The target was a bacterial methylated-DNA--protein-cysteine methyltransferase, a DNA repair protein, or possibly one domain of it. The site was a stretch of helix and neighbouring loops rich in arginine and lysine, and the binder was a nanobody. All structures and binding effects described here were computed, and none was measured.

Target sequence: MRFADKVRRVVSRIPKGKTMTYKEVAARAGNPKAARAVGAIMRANRDPKTVPCHRVVRSDGALGGYSRGGKAVKKRLLTKEGALR

Starting nanobody: EVQLVESGGGLVQAGGSLRLSCAASGSTSNTFAMGWYRQAPGKQRVVVASIDDDGYTDYSNSVKGRFTISRDNAKNTVYLQMNSLKPEDTAVYYCWLLTTTGQMYWGQGTQVTVSS

This is the structural model for those sequences.
Amino acid sequence: MRFADKVRRVVSRIPKGKTMTYKEVAARAGNPKAARAVGAIMRANRDPKTVPCHRVVRSDGALGGYSRGGKAVKKRLLTKEGALR
Amino acid sequence: EVQLVESGGGLVQAGGSLRLSCAASGSTSNTFAMGWYRQAPGKQRVVVASIDDDGYTDYSNSVKGRFTISRDNAKNTVYLQMNSLKPEDTAVYYCWLLTTTGQMYWGQGTQVTVSS
Repeated sequence: MRFADKVRRVVSRIPKGKTMTYKEVAARAGNPKAARAVGAIMRANRDPKTVPCHRVVRSDGALGGYSRGGKAVKKRLLTKEGALR
Repeated sequence: EVQLVESGGGLVQAGGSLRLSCAASGSTSNTFAMGWYRQAPGKQRVVVASIDDDGYTDYSNSVKGRFTISRDNAKNTVYLQMNSLKPEDTAVYYCWLLTTTGQMYWGQGTQVTVSS
């Protein structure tokens, strides 16, 4: 299984109301040094229903980017899911 | 399926105003947010403004204080009031809609040209 497939599988299991960091996703996908590659895979994601990339955030508390309307929209979506606050 | 129809673009002199409209039709019951991106010639598409289902708005720094996004829920329509327009606002403006499951839809774009 390719690393990108492992990443998508890890992210697909993040439940509503929870988040995971890019670093944690990378580690669970089998390459703990590959957080930037996780970011690239999330930016390329075309199936957000199956792979909820908005639930992947930075370890420093920042949200990271969100290609679907921007960072503010990501924050609002996570808040409505109960994942922030 | 969601369809977005944009209108209100055109040519305007610097300092002028335009109001863009975007009407959404189809399966809109799970709409989370709507908004606008713009793309200037040779540039990447960038965020302009967004409004969510609770009415929370956000703006890029380049348009704050000049642009206002609003929503008419009865018509499933979002508006962008653009005041104090500058030549650097010249772009194709795209309406977008984001569902609660993360699916995104785009309009065809409407040209806004601001002359000096």

Numbering runs sequentially along each chain, without an antibody scheme. In the starting model, the binder's CDR1 and CDR2 faced the target helix carrying Arg76 and Lys80, while CDR3 met the loops around Lys49 and Arg68. Each candidate was built on and compared with the best design so far, called the reference.

The first candidate changed aspartates 53 and 58 to asparagine in CDR2, and threonine 101 to tyrosine in CDR3. Asp53 had formed a salt bridge with the target's Lys80, Asp58 had touched its Ala72, and Thr101 its Lys49. The mutations yielded a binder predicted to grip more firmly, which became the reference. Asn53 hydrogen-bonded to Lys80 and the other two kept their partners. The binder's Gln103 reached the target's Pro48, while Gly102 lost a backbone hydrogen bond to Arg68. No single mutation could be credited.

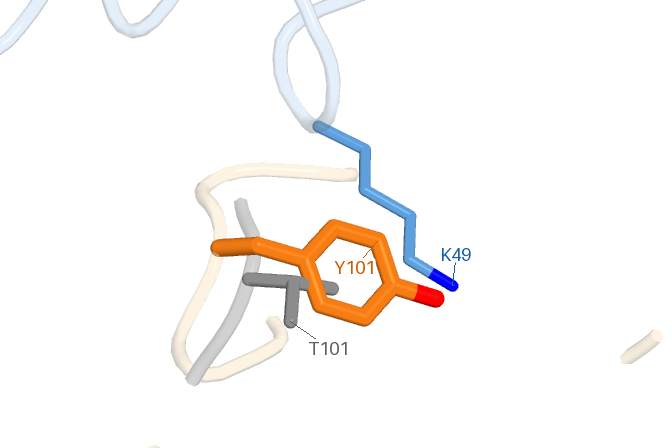
Threonine 101 to tyrosine beside the target's Lys49, with the old side chain gray, the new one orange and target residues blue. Dashes in these pictures mark polar contacts in a single prediction; the description keeps to bonds found in a majority of the models.

Next came tryptophan 96 to threonine, glutamine 103 to methionine and methionine 104 to glutamate. These CDR3 residues had rested against the target's Gly69, Pro48 and Arg68, respectively. On this prediction, binding would be much weaker. The binder could not be placed reliably. Lost hydrophobic bulk at 96 or 104 may have mattered, but the effects were not separated.

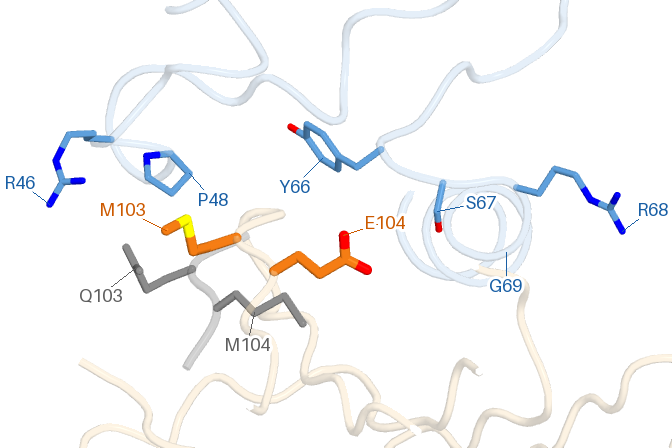
Methionine 104 to glutamate and glutamine 103 to methionine, with target residues including Pro48, Arg68 and Gly69.

Tyrosine 56 to leucine replaced a CDR2 ring that lay against the target's Arg76. For this variant, expected binding was weaker than the reference's. Its position on the target was uncertain. A branched aliphatic side chain is probably a poorer partner for arginine's flat guanidinium group than an aromatic face.

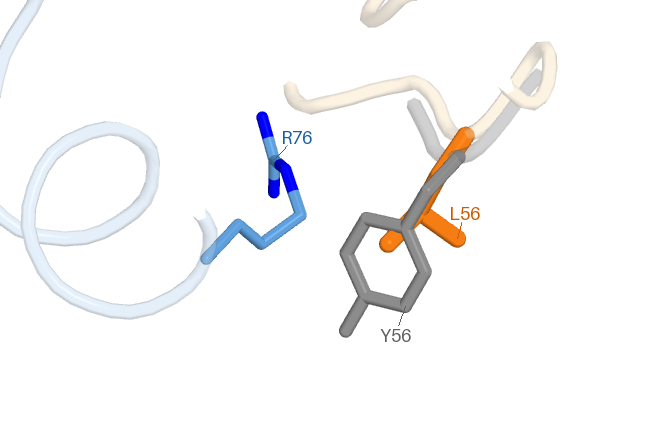
Tyrosine 56 to leucine beside the target's Arg76.

Another candidate combined phenylalanine 32 to leucine, leucine 98 to isoleucine and tyrosine 101 to lysine. Phe32, in CDR1, had nestled among the target's Arg76, Leu77 and Lys80, while Leu98 touched Arg68 and Tyr101 touched Lys49. Predicted binding was greatly reduced, and no dependable complex emerged. Reshaped hydrophobic contacts or a new positive charge near Lys49 could each have contributed.

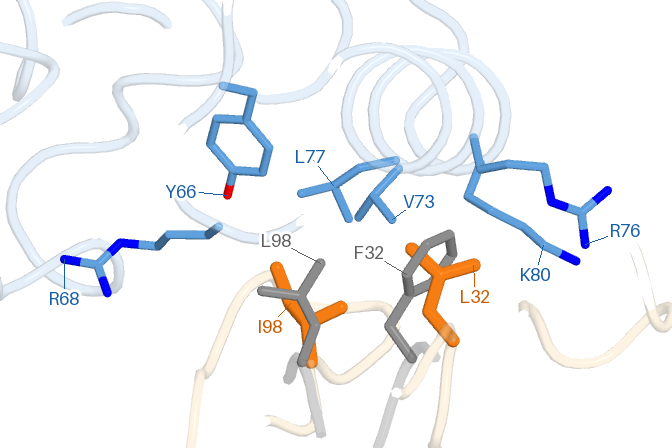
Phenylalanine 32 to leucine and leucine 98 to isoleucine, with target residues including Arg68, Arg76, Leu77 and Lys80.

Tyrosine 56 to glutamine put a flexible amide in place of the ring against the target's Arg76. The change hurt predicted binding and left the binding geometry unresolved. Hydrogen-bonding capacity apparently did not make up for the ring.

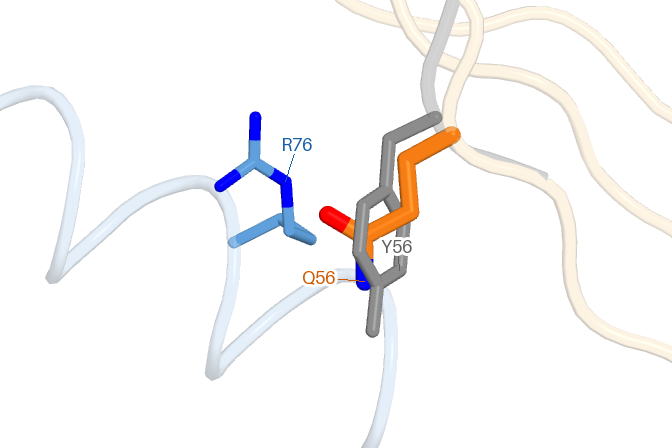
Tyrosine 56 to glutamine beside the target's Arg76.

Tyrosine 56 to phenylalanine removed only the hydroxyl from that same Arg76 contact. It yielded a binder predicted to grip about as firmly as the reference, and was not carried forward. Phe56 still lay against Arg76, suggesting that the hydroxyl was dispensable.

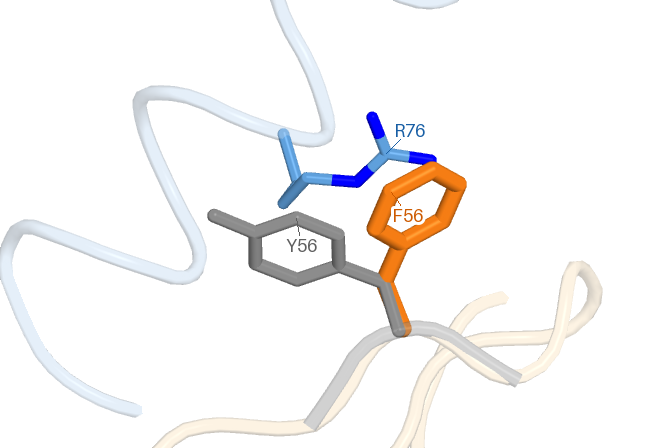
Tyrosine 56 to phenylalanine beside the target's Arg76.

Phenylalanine 32 to tyrosine added a hydroxyl to the ring among the target's Arg76, Leu77 and Lys80. On this prediction, binding would be far weaker. The model gave no trustworthy placement. The space may have been too tight or too nonpolar for a hydroxyl.

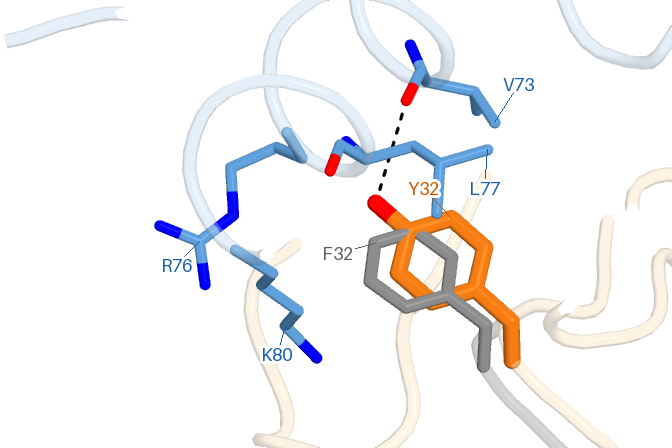
Phenylalanine 32 to tyrosine with the target's Val73, Arg76, Leu77 and Lys80.

Glycine 102 to arginine added a long side chain where CDR3 had only grazed the target's Pro48, Tyr66 and Arg68. Binding was expected to be stronger, and this candidate became the reference. Arg102 lay against the target's Pro48, His54 and Leu77 and hydrogen-bonded to the Pro48 backbone. Its own backbone regained the bond to Arg68, though Gln103 left Pro48. Filling vacant space and anchoring the loop plausibly outweighed the nearby like charge of the target's Arg55.

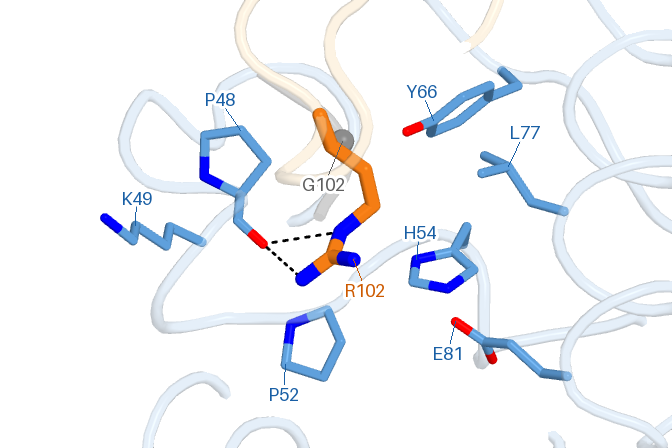
Glycine 102 to arginine with target residues including Pro48, His54, Tyr66 and Leu77.

Leucine 98 to alanine shortened a CDR3 side chain that leaned on the target's Arg68. Predicted binding fell sharply, with no reliable docked arrangement. A methyl group probably left a gap beside the arginine or gave the loop too little support.

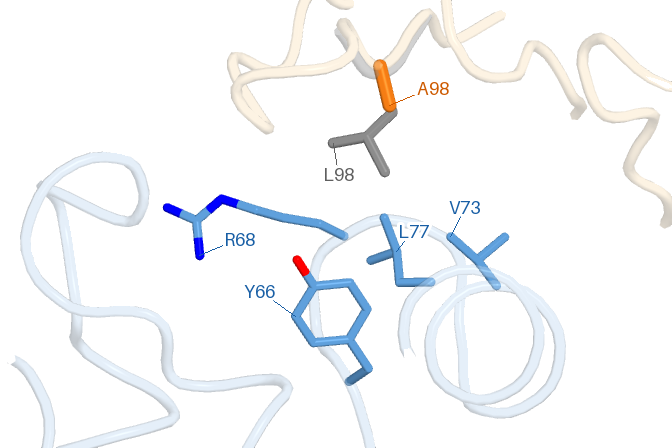
Leucine 98 to alanine, laid onto the earlier design's pose, with the target's Tyr66, Arg68, Val73 and Leu77.

The next candidate carried phenylalanine 32 to histidine, tyrosine 56 to arginine and tyrosine 101 to lysine. Phe32 had contacted the target's Val73, Arg76, Leu77 and Lys80, Tyr56 its Arg76, and Tyr101 its Lys49. Together the changes badly hurt predicted binding, and the complex was poorly defined. Positive charges facing Arg76 and Lys49 and a more polar ring at 32 were all plausible causes.

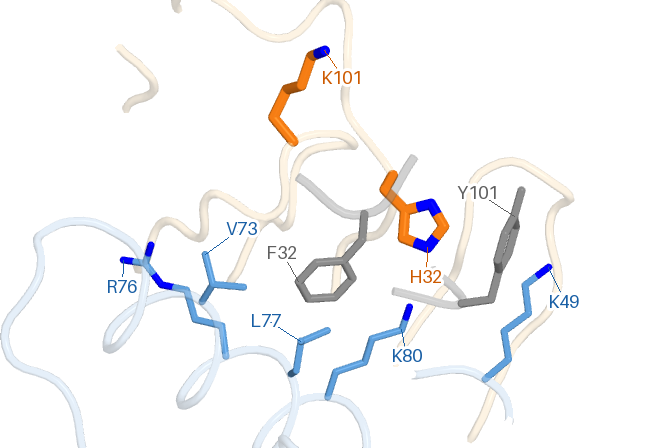
Phenylalanine 32 to histidine and tyrosine 101 to lysine, with the target's Lys49, Val73, Arg76, Leu77 and Lys80.

Aspartate 52 to proline, tyrosine 56 to proline and tyrosine 101 to histidine were tried together. Asp52 had formed a salt bridge with the target's Arg76, Tyr56 had lain against that arginine, and Tyr101 against Lys49. The resulting binder was predicted to grip about as firmly, so the reference stayed. The binder's Pro52 touched Arg76, Pro56 had no consistent partner, and His101 only brushed Pro48 and Lys49. Asp54 gained a backbone hydrogen bond to Arg76, while Phe32 lost Val73 and Asn53 lost its bond to Lys80. CDR2 may have found a compensating arrangement, though the contacts did not fully explain the tolerance.

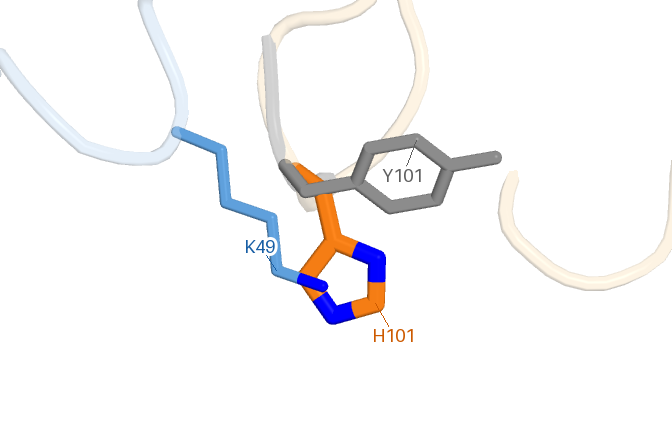
Tyrosine 101 to histidine beside the target's Lys49.

Tyrosine 56 to phenylalanine, at the contact with the target's Arg76, was then repeated with Arg102 in place. On this prediction, binding would be stronger, and the candidate became the reference. The ring again rested on Arg76. The contacts did not explain why a previously neutral mutation now helped.

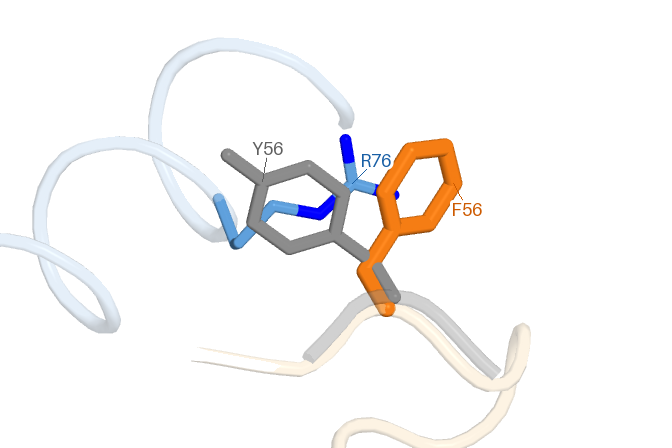
Tyrosine 56 to phenylalanine beside the target's Arg76.

Phenylalanine 32 to tyrosine was also revisited, altering the ring that touched the target's Arg76, Leu77 and Lys80. Expected binding was far weaker than the reference's. Tyr32 kept Leu77 and Lys80 but lost Arg76, and the binder's Asp52 gained a salt bridge to Lys80. The hydroxyl seemed to displace the ring, at a cost the new bridge did not repay.

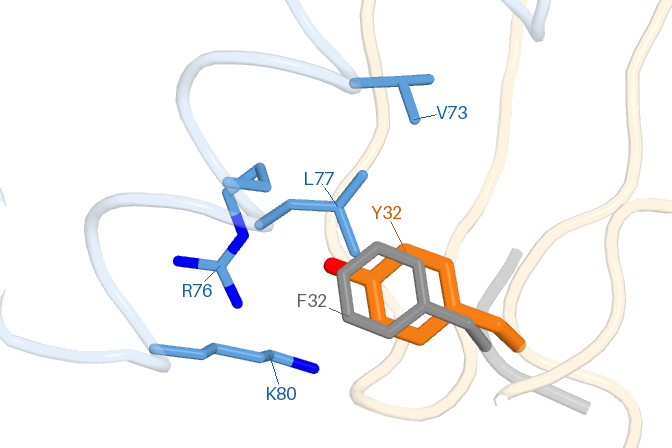
Phenylalanine 32 to tyrosine with the target's Val73, Arg76, Leu77 and Lys80.

Arginine 102 to leucine replaced a residue that touched the target's Pro48, His54 and Leu77 and hydrogen-bonded to His54, the Pro48 and Lys49 backbones and, through its own backbone, Arg68. Predicted binding was essentially unchanged, and Arg102 was retained. Leu102 kept Pro48, Leu77 and the backbone bond to Arg68. Those may have been the contacts that mattered most, or relief from the charge of the target's Arg55 may have offset the lost bonds.

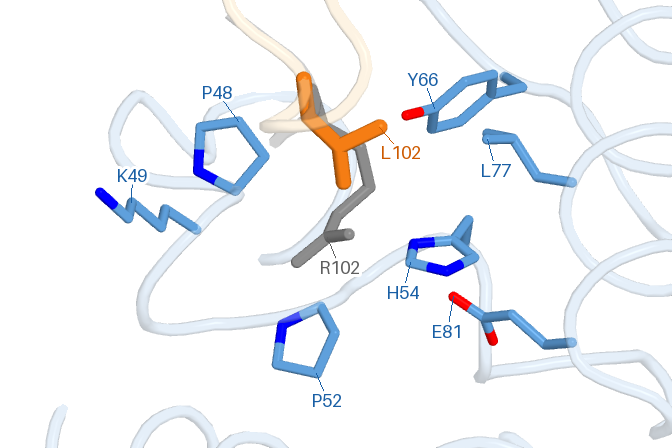
Arginine 102 to leucine with target residues including Pro48, Lys49, His54 and Leu77.

Aspartate 52 to glutamate lengthened the acid paired with the target's Arg76. The change severely hurt predicted binding, and the binder found no well-defined position. Since the charge was preserved and the compact proline had been tolerated in combination, the extra length was the likelier problem.

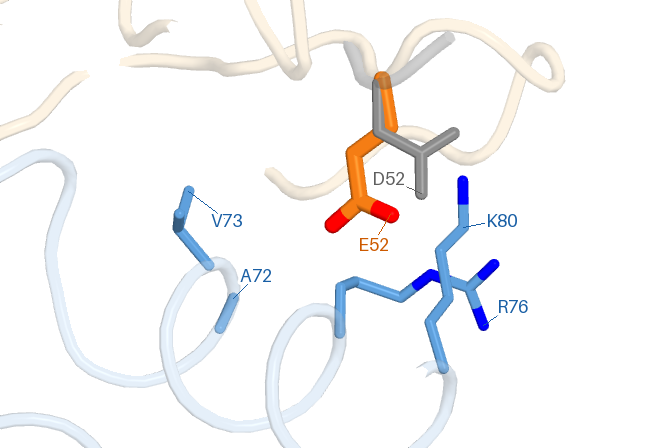
Aspartate 52 to glutamate, laid onto the earlier design's pose, with the target's Ala72, Val73, Arg76 and Lys80.

Arginine 102 to proline altered both the side chain reaching the target's Pro48, His54 and Leu77 and the backbone bonded to Arg68. It yielded a binder predicted to grip far less firmly. Pro102 touched Pro48 and His54 but lost Leu77 and the hydrogen bonds. Proline lacks a backbone NH and restricts the loop, which could explain why it fared so differently from leucine.

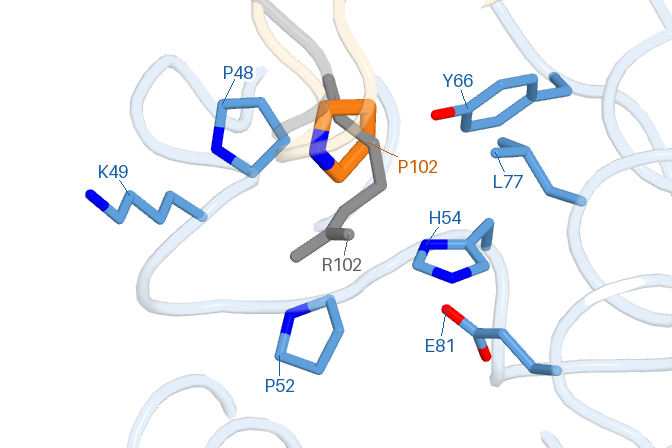
Arginine 102 to proline with target residues including Pro48, Lys49, His54 and Leu77.

Phenylalanine 56 to proline took away the ring against the target's Arg76. On this prediction, binding would be much weaker, and no credible placement was found. The earlier tolerance of Pro56 therefore probably depended on its accompanying mutations, perhaps the proline at binder position 52.

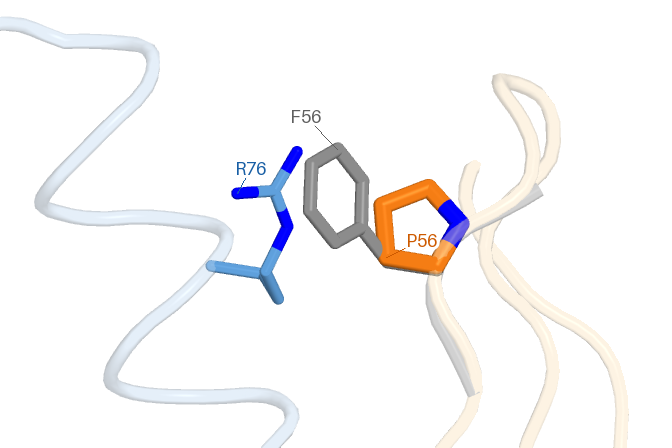
Phenylalanine 56 to proline, laid onto the earlier design's pose, beside the target's Arg76.

Tyrosine 101 to threonine restored the starting residue at the contact with the target's Lys49. Binding was expected to be stronger, and this candidate became the reference. Thr101 still touched Lys49, so the contacts offered no clear reason. The result suggested that the first candidate's gain had come from one or both asparagines, although the background had since changed.

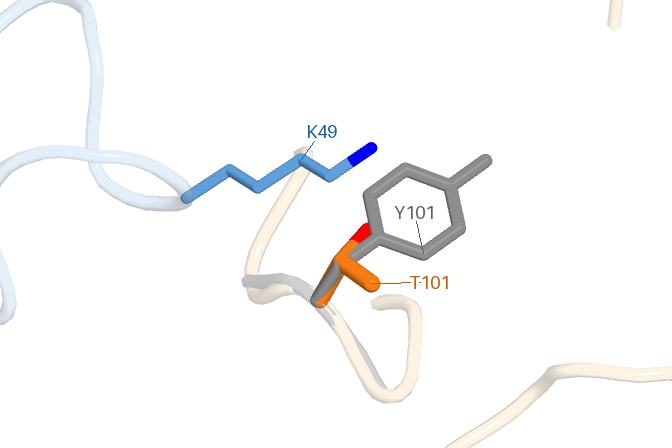
Tyrosine 101 to threonine beside the target's Lys49.

That candidate was the best overall, with predicted binding far stronger than the start's and a moderately confident interface. It differed from the start by Asn53, Phe56, Asn58 and Arg102.

Final nanobody: EVQLVESGGGLVQAGGSLRLSCAASGSTSNTFAMGWYRQAPGKQRVVVASIDNDGFTNYSNSVKGRFTISRDNAKNTVYLQMNSLKPEDTAVYYCWLLTTTRQMYWGQGTQVTVSS

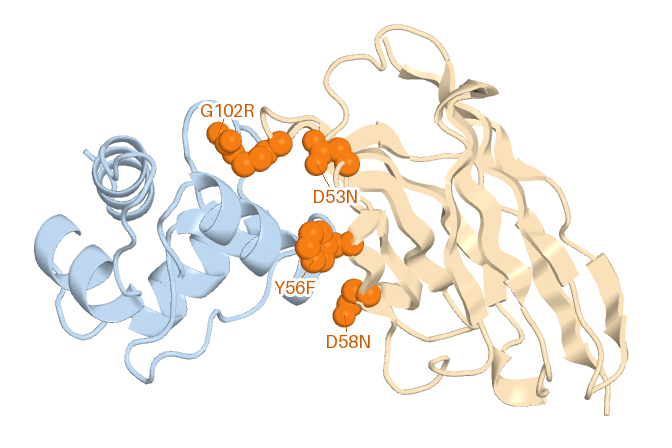
The final complex, with the target pale blue, the binder pale orange and the side chains that differ from the start as orange spheres.

On the target's helix, the predictions favored phenylalanine at binder position 32 against Val73, Arg76, Leu77 and Lys80, and an aromatic ring at 56, preferably phenylalanine, against Arg76. They favored the short aspartate at 52 for Arg76. The best design also kept Asp54 bridging Arg76 and Lys80, with asparagines at 53 and 58, though none of these three was tested alone.

On the target's loops, they favored leucine at binder position 98 against Arg68, threonine at 101 beside Lys49, and arginine or leucine at 102, reaching Pro48 and Leu77 with a backbone free to bond to Arg68. Trp96 and Met104 were changed only together, and framework Tyr37, bonded to the target's Ser67 and Gly69 backbones, was never varied. The substitutions to avoid, on these predictions, were tyrosine at 32, glutamate at 52, alanine at 98, proline at 102, and leucine, glutamine or a lone proline at 56. Positive charge at 56 or 101 also looked unfavorable, though it was only tried alongside other mutations.